The target is a phage tail protein from Escherichia coli: MMPVSRNRCIFLNVGLGTAAKKDVGTGTGQIPDMSSFTYAGASNVFSSIVIAGNRRIMEGISSGSFVNGVLNFTLPLAYPSAGFTFIPTDIGSGVVSYSAIPSSGSVVTIYGKDAVGANLNGSFSFKYMAMGSA

The starting design is an 86-residue minibinder: SDLEGLSEEELRERSIALNIANMKANHIRGVEEGMPAEEVFEMLEADAKFLADVGASESILDAFVEEQIPAIRAAARRYRRRRRLQ

Predicted starting complex, target first:
Amino acid sequence: MMPVSRNRCIFLNVGLGTAAKKDVGTGTGQIPDMSSFTYAGASNVFSSIVIAGNRRIMEGISSGSFVNGVLNFTLPLAYPSAGFTFIPTDIGSGVVSYSAIPSSGSVVTIYGKDAVGANLNGSFSFKYMAMGSA
Amino acid sequence: SDLEGLSEEELRERSIALNIANMKANHIRGVEEGMPAEEVFEMLEADAKFLADVGASESILDAFVEEQIPAIRAAARRYRRRRRLQ
Repeated sequence: MMPVSRNRCIFLNVGLGTAAKKDVGTGTGQIPDMSSFTYAGASNVFSSIVIAGNRRIMEGISSGSFVNGVLNFTLPLAYPSAGFTFIPTDIGSGVVSYSAIPSSGSVVTIYGKDAVGANLNGSFSFKYMAMGSA
Repeated sequence: SDLEGLSEEELRERSIALNIANMKANHIRGVEEGMPAEEVFEMLEADAKFLADVGASESILDAFVEEQIPAIRAAARRYRRRRRLQ
């Protein structure tokens, strides 16, 4: 069997790096372009972006009524399952602590306590981030 | 659904609508768990202010409040009735 040729590729003649020889795409060894990073957003309310590894990052703002320290929250956009991380943080002037557990691709149970460890009651505003598989 | 096909305003409207649905459900749950109706009305007021701050229209805010006042009152009557039957 013969080698195909000793061709002098145009890339070698102009000193181009290996990136010039790769296909555009999202597979191993390919170069992504901006369409690979799907974005959707509404200023001051919600945004979502897909990043490398087909991961989706969301951020947003919400308010919810806590009853005995519990709030059920629904994301504007669902993950495929409950296997994502959700991180809420308070934006009010009070000192509160939150924890969260997703129960579906879009529903999150948020638990809240005040500075002395009592369960929250009433409306609280929070910002959040989420990350998981797109 | 194709998120690239939704405008910023459509996403804002979707987010506002979902916040409203969450708020409505949580108001009723508060009453059903025995929270005084006065406290739930304070939550309704705070929730309406939040919605205004994030850009909900006055018509959306008015409908939200007009719907929730009687819903909270009806839930409070149901809670009191159940307590008397125990």

The site is a stretch of target strands and adjoining loops, rich in serine and other small side chains. The binder's first helix runs from target Ala42 and Ser43 past Thr74 to Val67, its second helix lies over target Ile61 to Ser65 and Ser123, and its N-terminal loop reaches target Leu77. All structures and outcomes here are computed rather than measured, with each change judged by how a structure prediction rates the interface. Each candidate is built on the baseline, the best design so far.

The first candidate combines L11T and N26F in the first helix. Leu11 rests on target Ala40 and Gly41, while Asn26 touches target Ser65 and hydrogen-bonds to the Asn72 backbone. Predicted binding is weaker, and the starting design remains the baseline. No reliable pose emerges, so lost nonpolar contact at one position and a lost hydrogen bond at the other are only possible explanations.

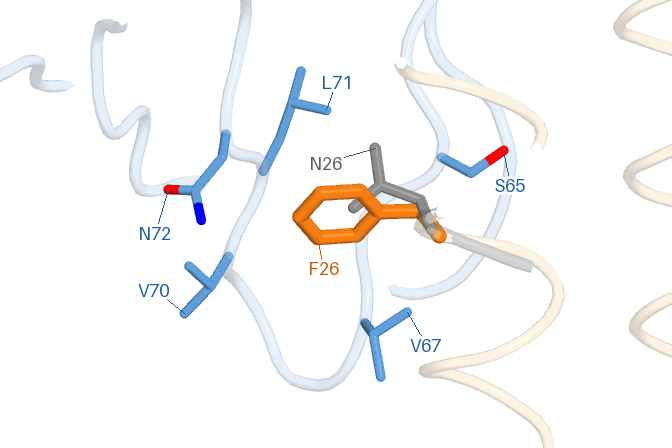
N26F beside target Ser65, Val67 and Asn72, with the old side chain gray, the new one orange and target residues blue. These views use one predicted model apiece and draw its polar contacts as dashes; the text goes by what most predictions agree on, which may be fewer bonds.

Next come S15A and M43W. Ser15 grazes target Val45 and Pro76; Met43, in the second helix, lies against target Ser65 and Gly122 and bonds through its backbone to Ser123. The pair scores above the baseline and is carried forward. Trp43 keeps those contacts and extends to target Val67 and Asn121, although binder Met35 leaves Val67 and binder Asp47 loses its bond to Ser65. Ala15 makes only light contact. The broad indole ring is the likelier contributor, but this candidate cannot separate the changes.

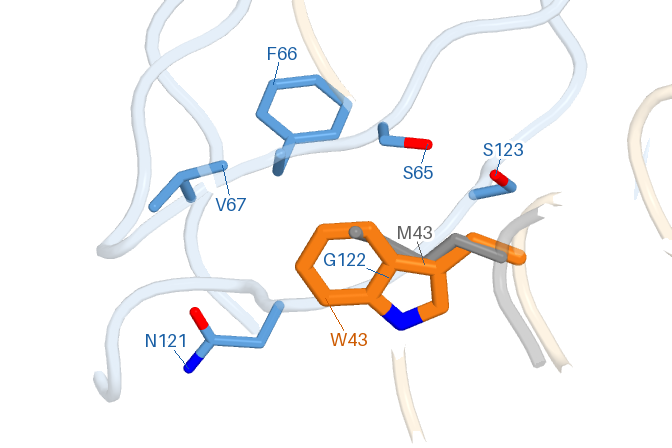
M43W among target Ser65, Val67, Asn121, Gly122 and Ser123.

R29Q replaces a first-helix arginine that lies along target Val67 and hydrogen-bonds to the Val70 backbone. The change is expected to hurt. Gln29 only brushes target Val67 and Asn72, and binder Asn26 loses its bond to the Asn72 backbone. Glutamine is probably too short to reach the carbonyl that arginine finds.

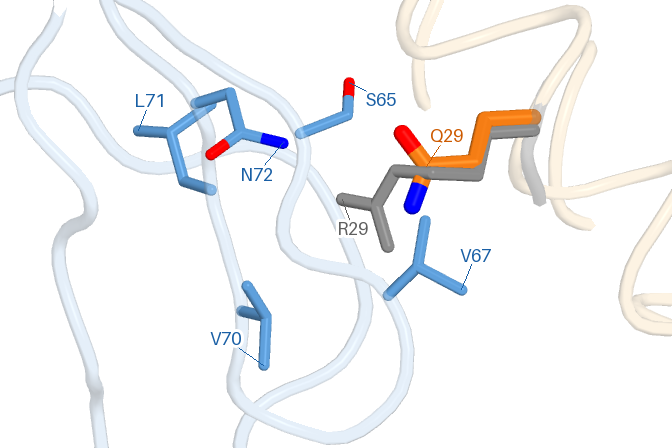
R29Q near target Val67, Val70 and Asn72.

E4F and W43R alter the N-terminal loop and the second helix. Glu4 touches target Thr38 and forms a salt bridge with Arg56, while Trp43 covers target Ser65, Val67, Asn121 and Gly122. This candidate scores far below the baseline. It cannot be placed with confidence, so its contacts are unknown. A flexible, charged arginine may be a poor substitute for a flat ring on this uncharged patch, though losing the salt bridge could also matter.

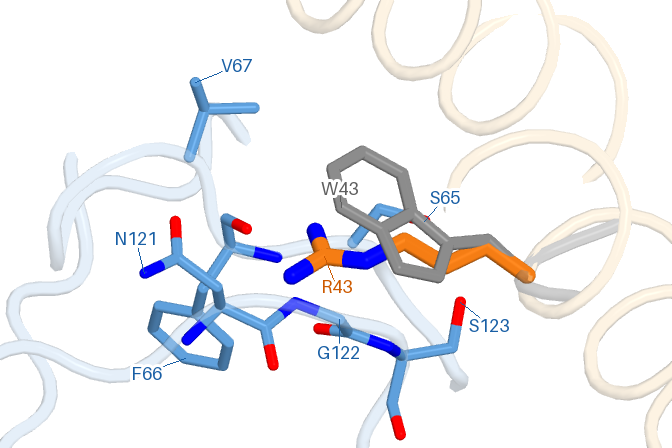
W43R laid onto the earlier design's pose, beside target Ser65, Val67 and Asn121.

N22D changes a first-helix asparagine that contacts target Phe73 and hydrogen-bonds to Thr74. Predicted binding is much stronger, and Asp22 joins the baseline. It lies against both target residues and bonds to the backbone as well as the side chain of Thr74. Binder Asn19 gains a bond to the target's Ser63 backbone, and binder Asp47 regains its bond to Ser65. The likely reason is that both carboxylate oxygens accept hydrogen bonds, matching threonine's backbone NH and hydroxyl without any extra side-chain length.

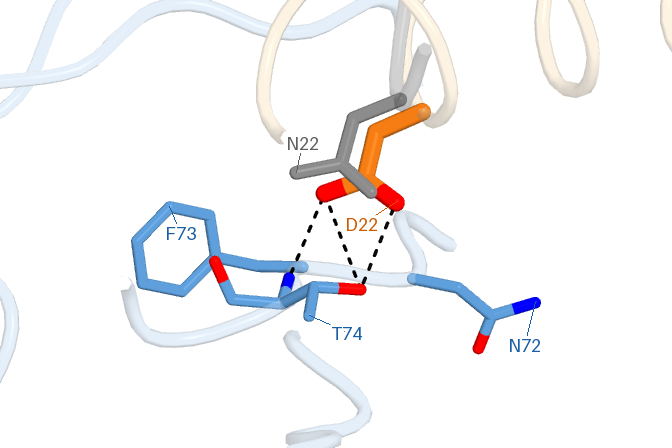
N22D with target Asn72, Phe73 and Thr74.

D22Q and M23L replace that aspartate on target Thr74 and the neighboring methionine, which touches target Ser63. Together they are computed to be unfavorable. Gln22 keeps the backbone bond to Thr74 but loses the hydroxyl bond and the Phe73 contact, while Leu23 meets target Ser63 and Gly64. Hydrogen bonds from binder Asn26, Trp43 and Asp47 also drop away. The longer, neutral glutamine may fit less well, though leucine could share the blame.

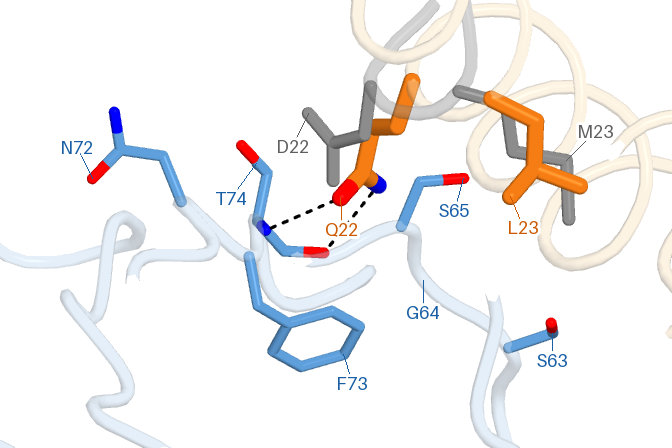
D22Q and M23L near target Ser63, Gly64, Phe73 and Thr74.

E8Y is paired with N26L, far apart along the first helix. Glu8 touches target Ala42 and bonds to the backbone and hydroxyl of Ser43; Asn26 meets target Ser65 and bonds to the Asn72 backbone. The pair is predicted to destabilize the complex severely, and no dependable pose results. Leucine cannot make asparagine's side-chain bond, and tyrosine is unlikely to reproduce glutamate's, so the helix may lose its hold in both places.

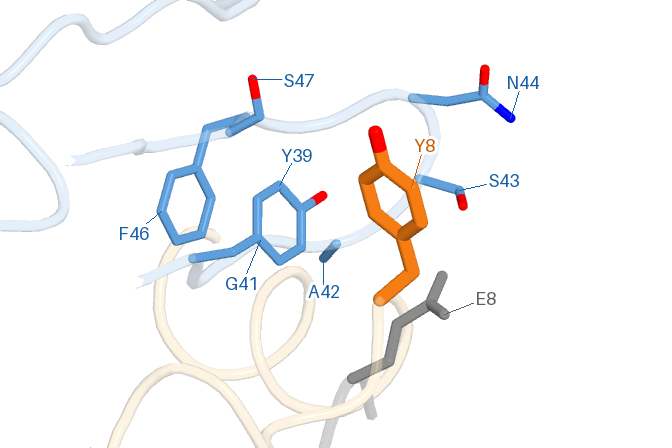
E8Y laid onto the earlier design's pose, near target Ala42, Ser43 and Asn44.

W43L changes only the tryptophan spanning target Ser65, Val67, Asn121 and Gly122. Predicted binding is much weaker. Leu43 touches target Ser65, Gly122 and Ser123 but no longer reaches Val67 or Asn121, and binder Asp47 loses its bond to Ser63. Being hydrophobic is apparently not enough here: the patch seems to need the breadth of the ring.

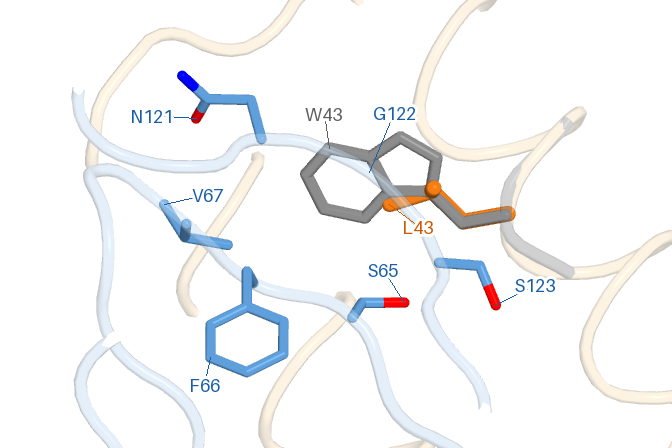
W43L among target Ser65, Val67, Asn121, Gly122 and Ser123.

W43M and F50V replace the same tryptophan and a second-helix phenylalanine that lies across target Ile61, Ser62 and Ser63. The result falls far below the baseline. Met43 retains only target Ser65 and Gly122, and Val50 only Ser63, which in turn loses its contacts with binder Met23 and Asp47. Shrinking both aromatic residues probably leaves the helix with too little surface against the target.

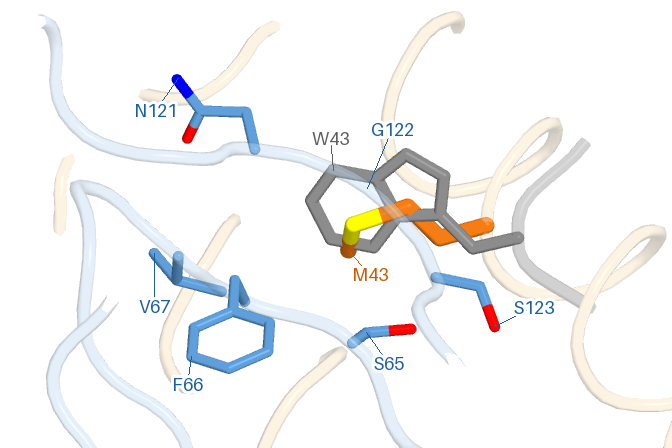
W43M beside target Ser65, Val67, Asn121 and Gly122.

N19P comes with R73E. Asn19, in the first helix, hydrogen-bonds to target Ser62 and the Ser63 backbone; binder Arg73, in the third helix, has no steady target contact. The combination is computed to be strongly unfavorable. Pro19 merely skims the serines, Glu73 makes no lasting contact, and binder Asn26 loses its bond to target Asn72 while gaining one to the Ser65 backbone. Proline is the likelier cause, since it removes the amide and tends to distort a helix, but the charge reversal is not tested separately.

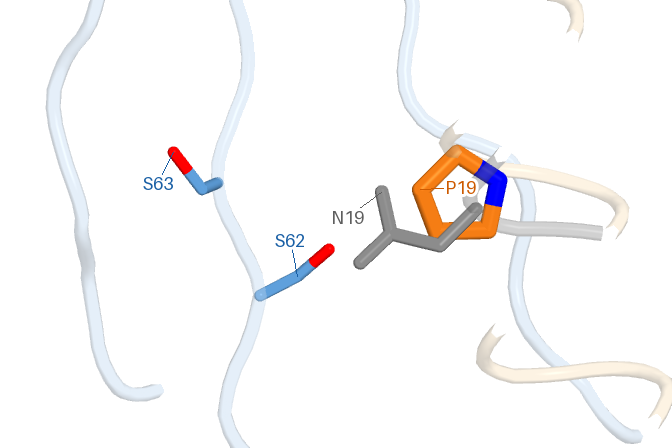
N19P opposite target Ser62 and Ser63.

R12S and N19L both lie in the first helix. Arg12 rests on target Ala42 and Val45 and bonds to the Ser43 backbone, while Asn19 bonds to target Ser62 and Ser63. These changes are expected to hurt. Both new side chains make only glancing contact, and binder Asp47 loses its bond to Ser63. Serine presumably lacks the reach, and leucine the polar groups, to replace what is removed.

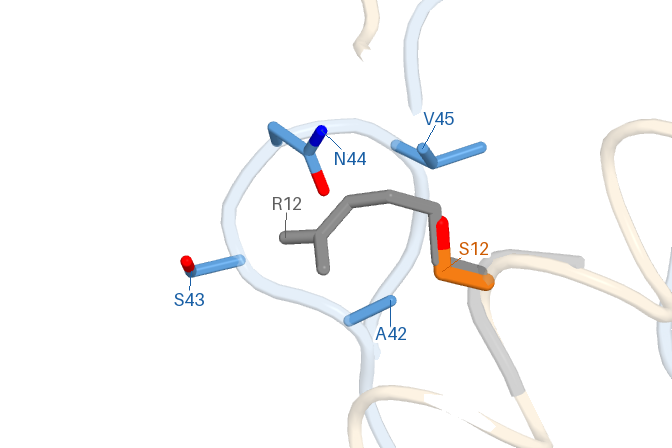
R12S near target Ala42, Ser43, Asn44 and Val45.

Another candidate joins W43M to F50Q, replacing the rings over target Val67 and Asn121 and over target Ile61 to Ser63. It scores below the baseline. Met43 again covers only target Ser65 and Gly122, while Gln50 touches Ser63 and hydrogen-bonds to Ser125. The loss is smaller than with Met43 and Val50, suggesting that glutamine's reach and polar tip suit position 50 better than a short, branched side chain.

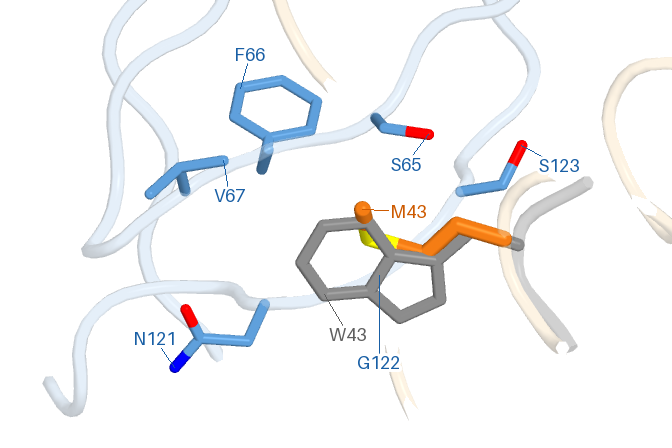
W43M with target Ser65, Val67, Gly122 and Ser123.

A46V and V54T alter second-helix residues at the margin of the interface: Ala46 grazes target Ser123, and Val54 grazes target Val45 and Ile61. Predicted binding is about the same, and the baseline stands. Val46 now rests on Ser123 and binder Phe50 reaches target Ser125, while Thr54 stays peripheral. Extra contact at this edge seems to add little.

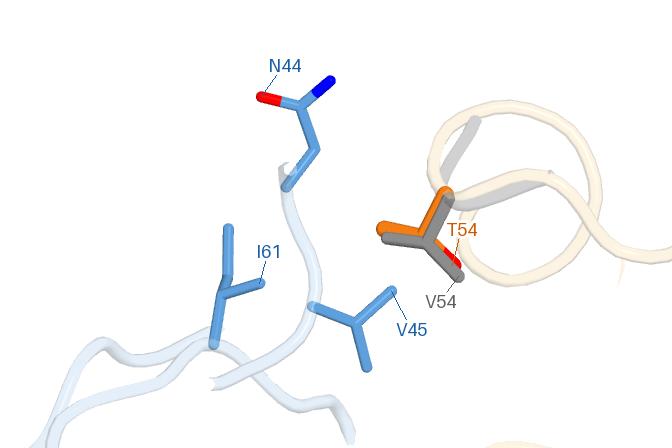
V54T near target Asn44, Val45 and Ile61.

E4R reverses the charge of a loop residue that touches target Thr38 in the current baseline. The candidate scores about level and is not kept. Arg4 has no steady target contact, so the glutamate's contribution appears dispensable. This points toward W43R as the main problem in the earlier pairing with E4F, although phenylalanine could behave differently from arginine.

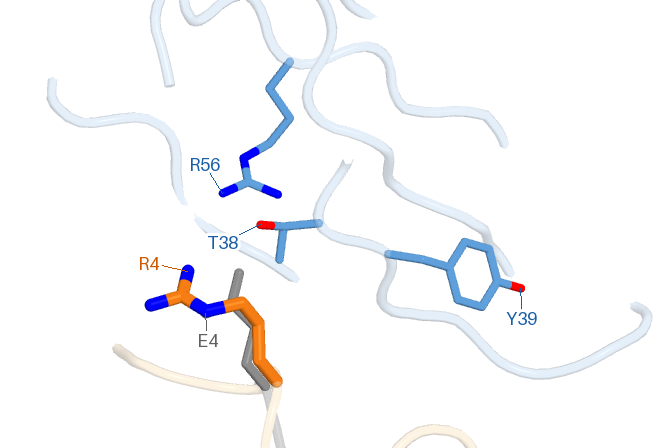
E4R near target Thr38, Tyr39 and Arg56.

F50Q now appears alone, removing the ring from target Ile61, Ser62 and Ser63. It is computed to be roughly neutral, and Phe50 stays. Gln50 touches Ser63 and bonds to target Ser125, which may offset the reduced packing and the bonds lost from binder Trp43 to Ser123 and binder Asp47 to Ser63. By comparison, the decline with W43M and F50Q together traces to the loss of tryptophan.

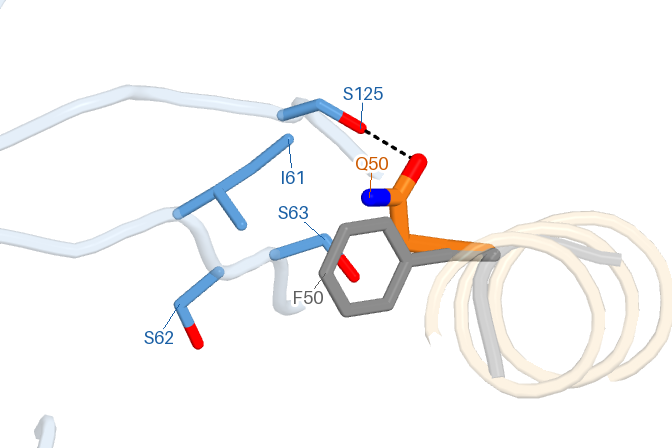
F50Q beside target Ile61, Ser62, Ser63 and Ser125.

D2E and L3Y sit in the N-terminal loop, where Asp2 has no steady target contact and Leu3 leans on target Leu77. The pair is predicted to stabilize the complex, and both changes enter the baseline. Tyr3 keeps the Leu77 contact and adds a hydrogen bond to the target's Ala78 backbone; Glu2 remains unengaged. Tyrosine's combination of ring and hydroxyl plausibly explains the gain, though its effect is not isolated.

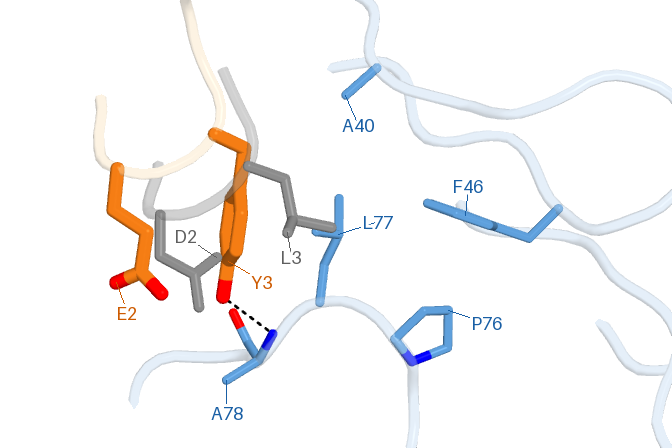
L3Y and D2E near target Pro76, Leu77 and Ala78.

G30A and A46D enlarge small residues, Gly30 in the first helix just brushing target Val67 and Ala46 in the second just brushing target Ser123. Predicted binding hardly moves, and neither is kept. Ala30 settles on Val67, but binder Trp43 loses that contact and binder Asn26 loses target Ser65 and Asn72. Asp46 remains marginal. The new methyl group may simply trade one contact for others.

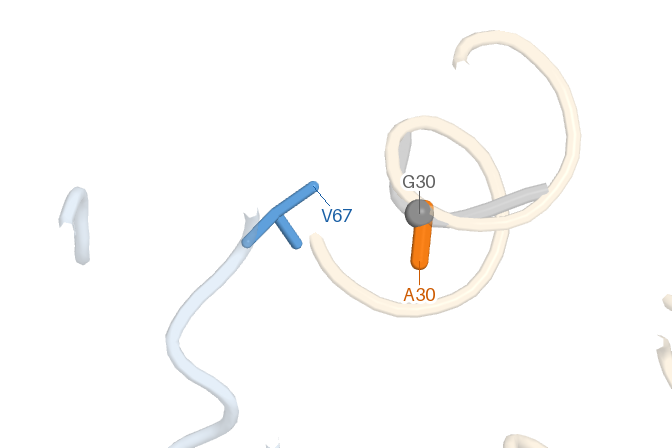
G30A beside target Val67.

R12P replaces the arginine that lies on target Ala42 and Val45 and bonds to the Ser43 backbone. The change is expected to hurt badly. Pro12 touches target Gly41 and Ala42 but makes no hydrogen bond. Binder Glu8 loses its hold on Ala42 and the Ser43 backbone, and binder Tyr3 loses its bond to Ala78. These wider losses suggest that proline disturbs the start of the helix as well as removing arginine's contacts.

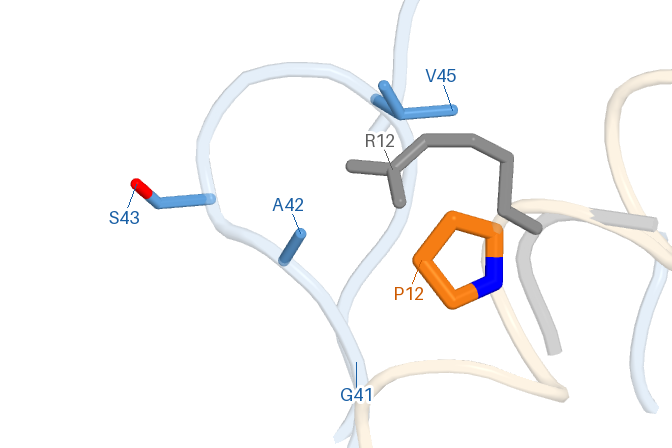
R12P with target Gly41, Ala42, Ser43 and Val45.

The best design carries D2E, L3Y, S15A, N22D and M43W, has a confidently predicted interface and scores far above the start: SEYEGLSEEELRERAIALNIADMKANHIRGVEEGMPAEEVFEWLEADAKFLADVGASESILDAFVEEQIPAIRAAARRYRRRRRLQ

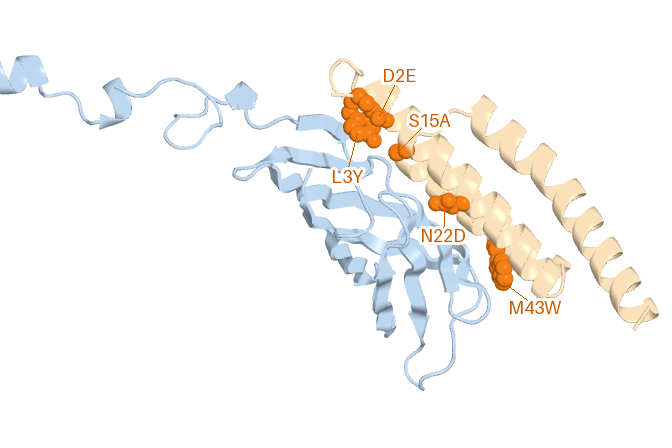
The final complex, with the target pale blue, the binder pale orange and side chains that differ from the start as orange spheres.

The predictions favor a binder that offers well-placed polar groups to this target's exposed backbone and hydroxyls, together with a broad aromatic surface. The clearest preferences are aspartate at binder position 22, against target Thr74, and tryptophan at 43, across target Ser65, Val67, Asn121 and Gly122. Arginine is favored over glutamine at 29, where it reaches the target's Val70 backbone. With less certainty, because the evidence comes from paired changes or proline, the predictions support binder Glu8 and Arg12 at target Ser43, Asn19 at target Ser62 and Ser63, Asn26 at target Asn72, and Tyr3 at target Leu77 and Ala78. Binder Leu11 and Ala15 supply nonpolar contact with target Phe46 in the final model, and binder Asp47 bonds to the central serines, though it is never varied.

There is more freedom at binder positions 4, 30, 46 and 54, and position 50 accepts glutamine about as well as phenylalanine. The predictions argue against proline in the first helix, against smaller or charged replacements for Trp43, and against exchanging side chains that bond to the target's backbone for nonpolar or shorter ones.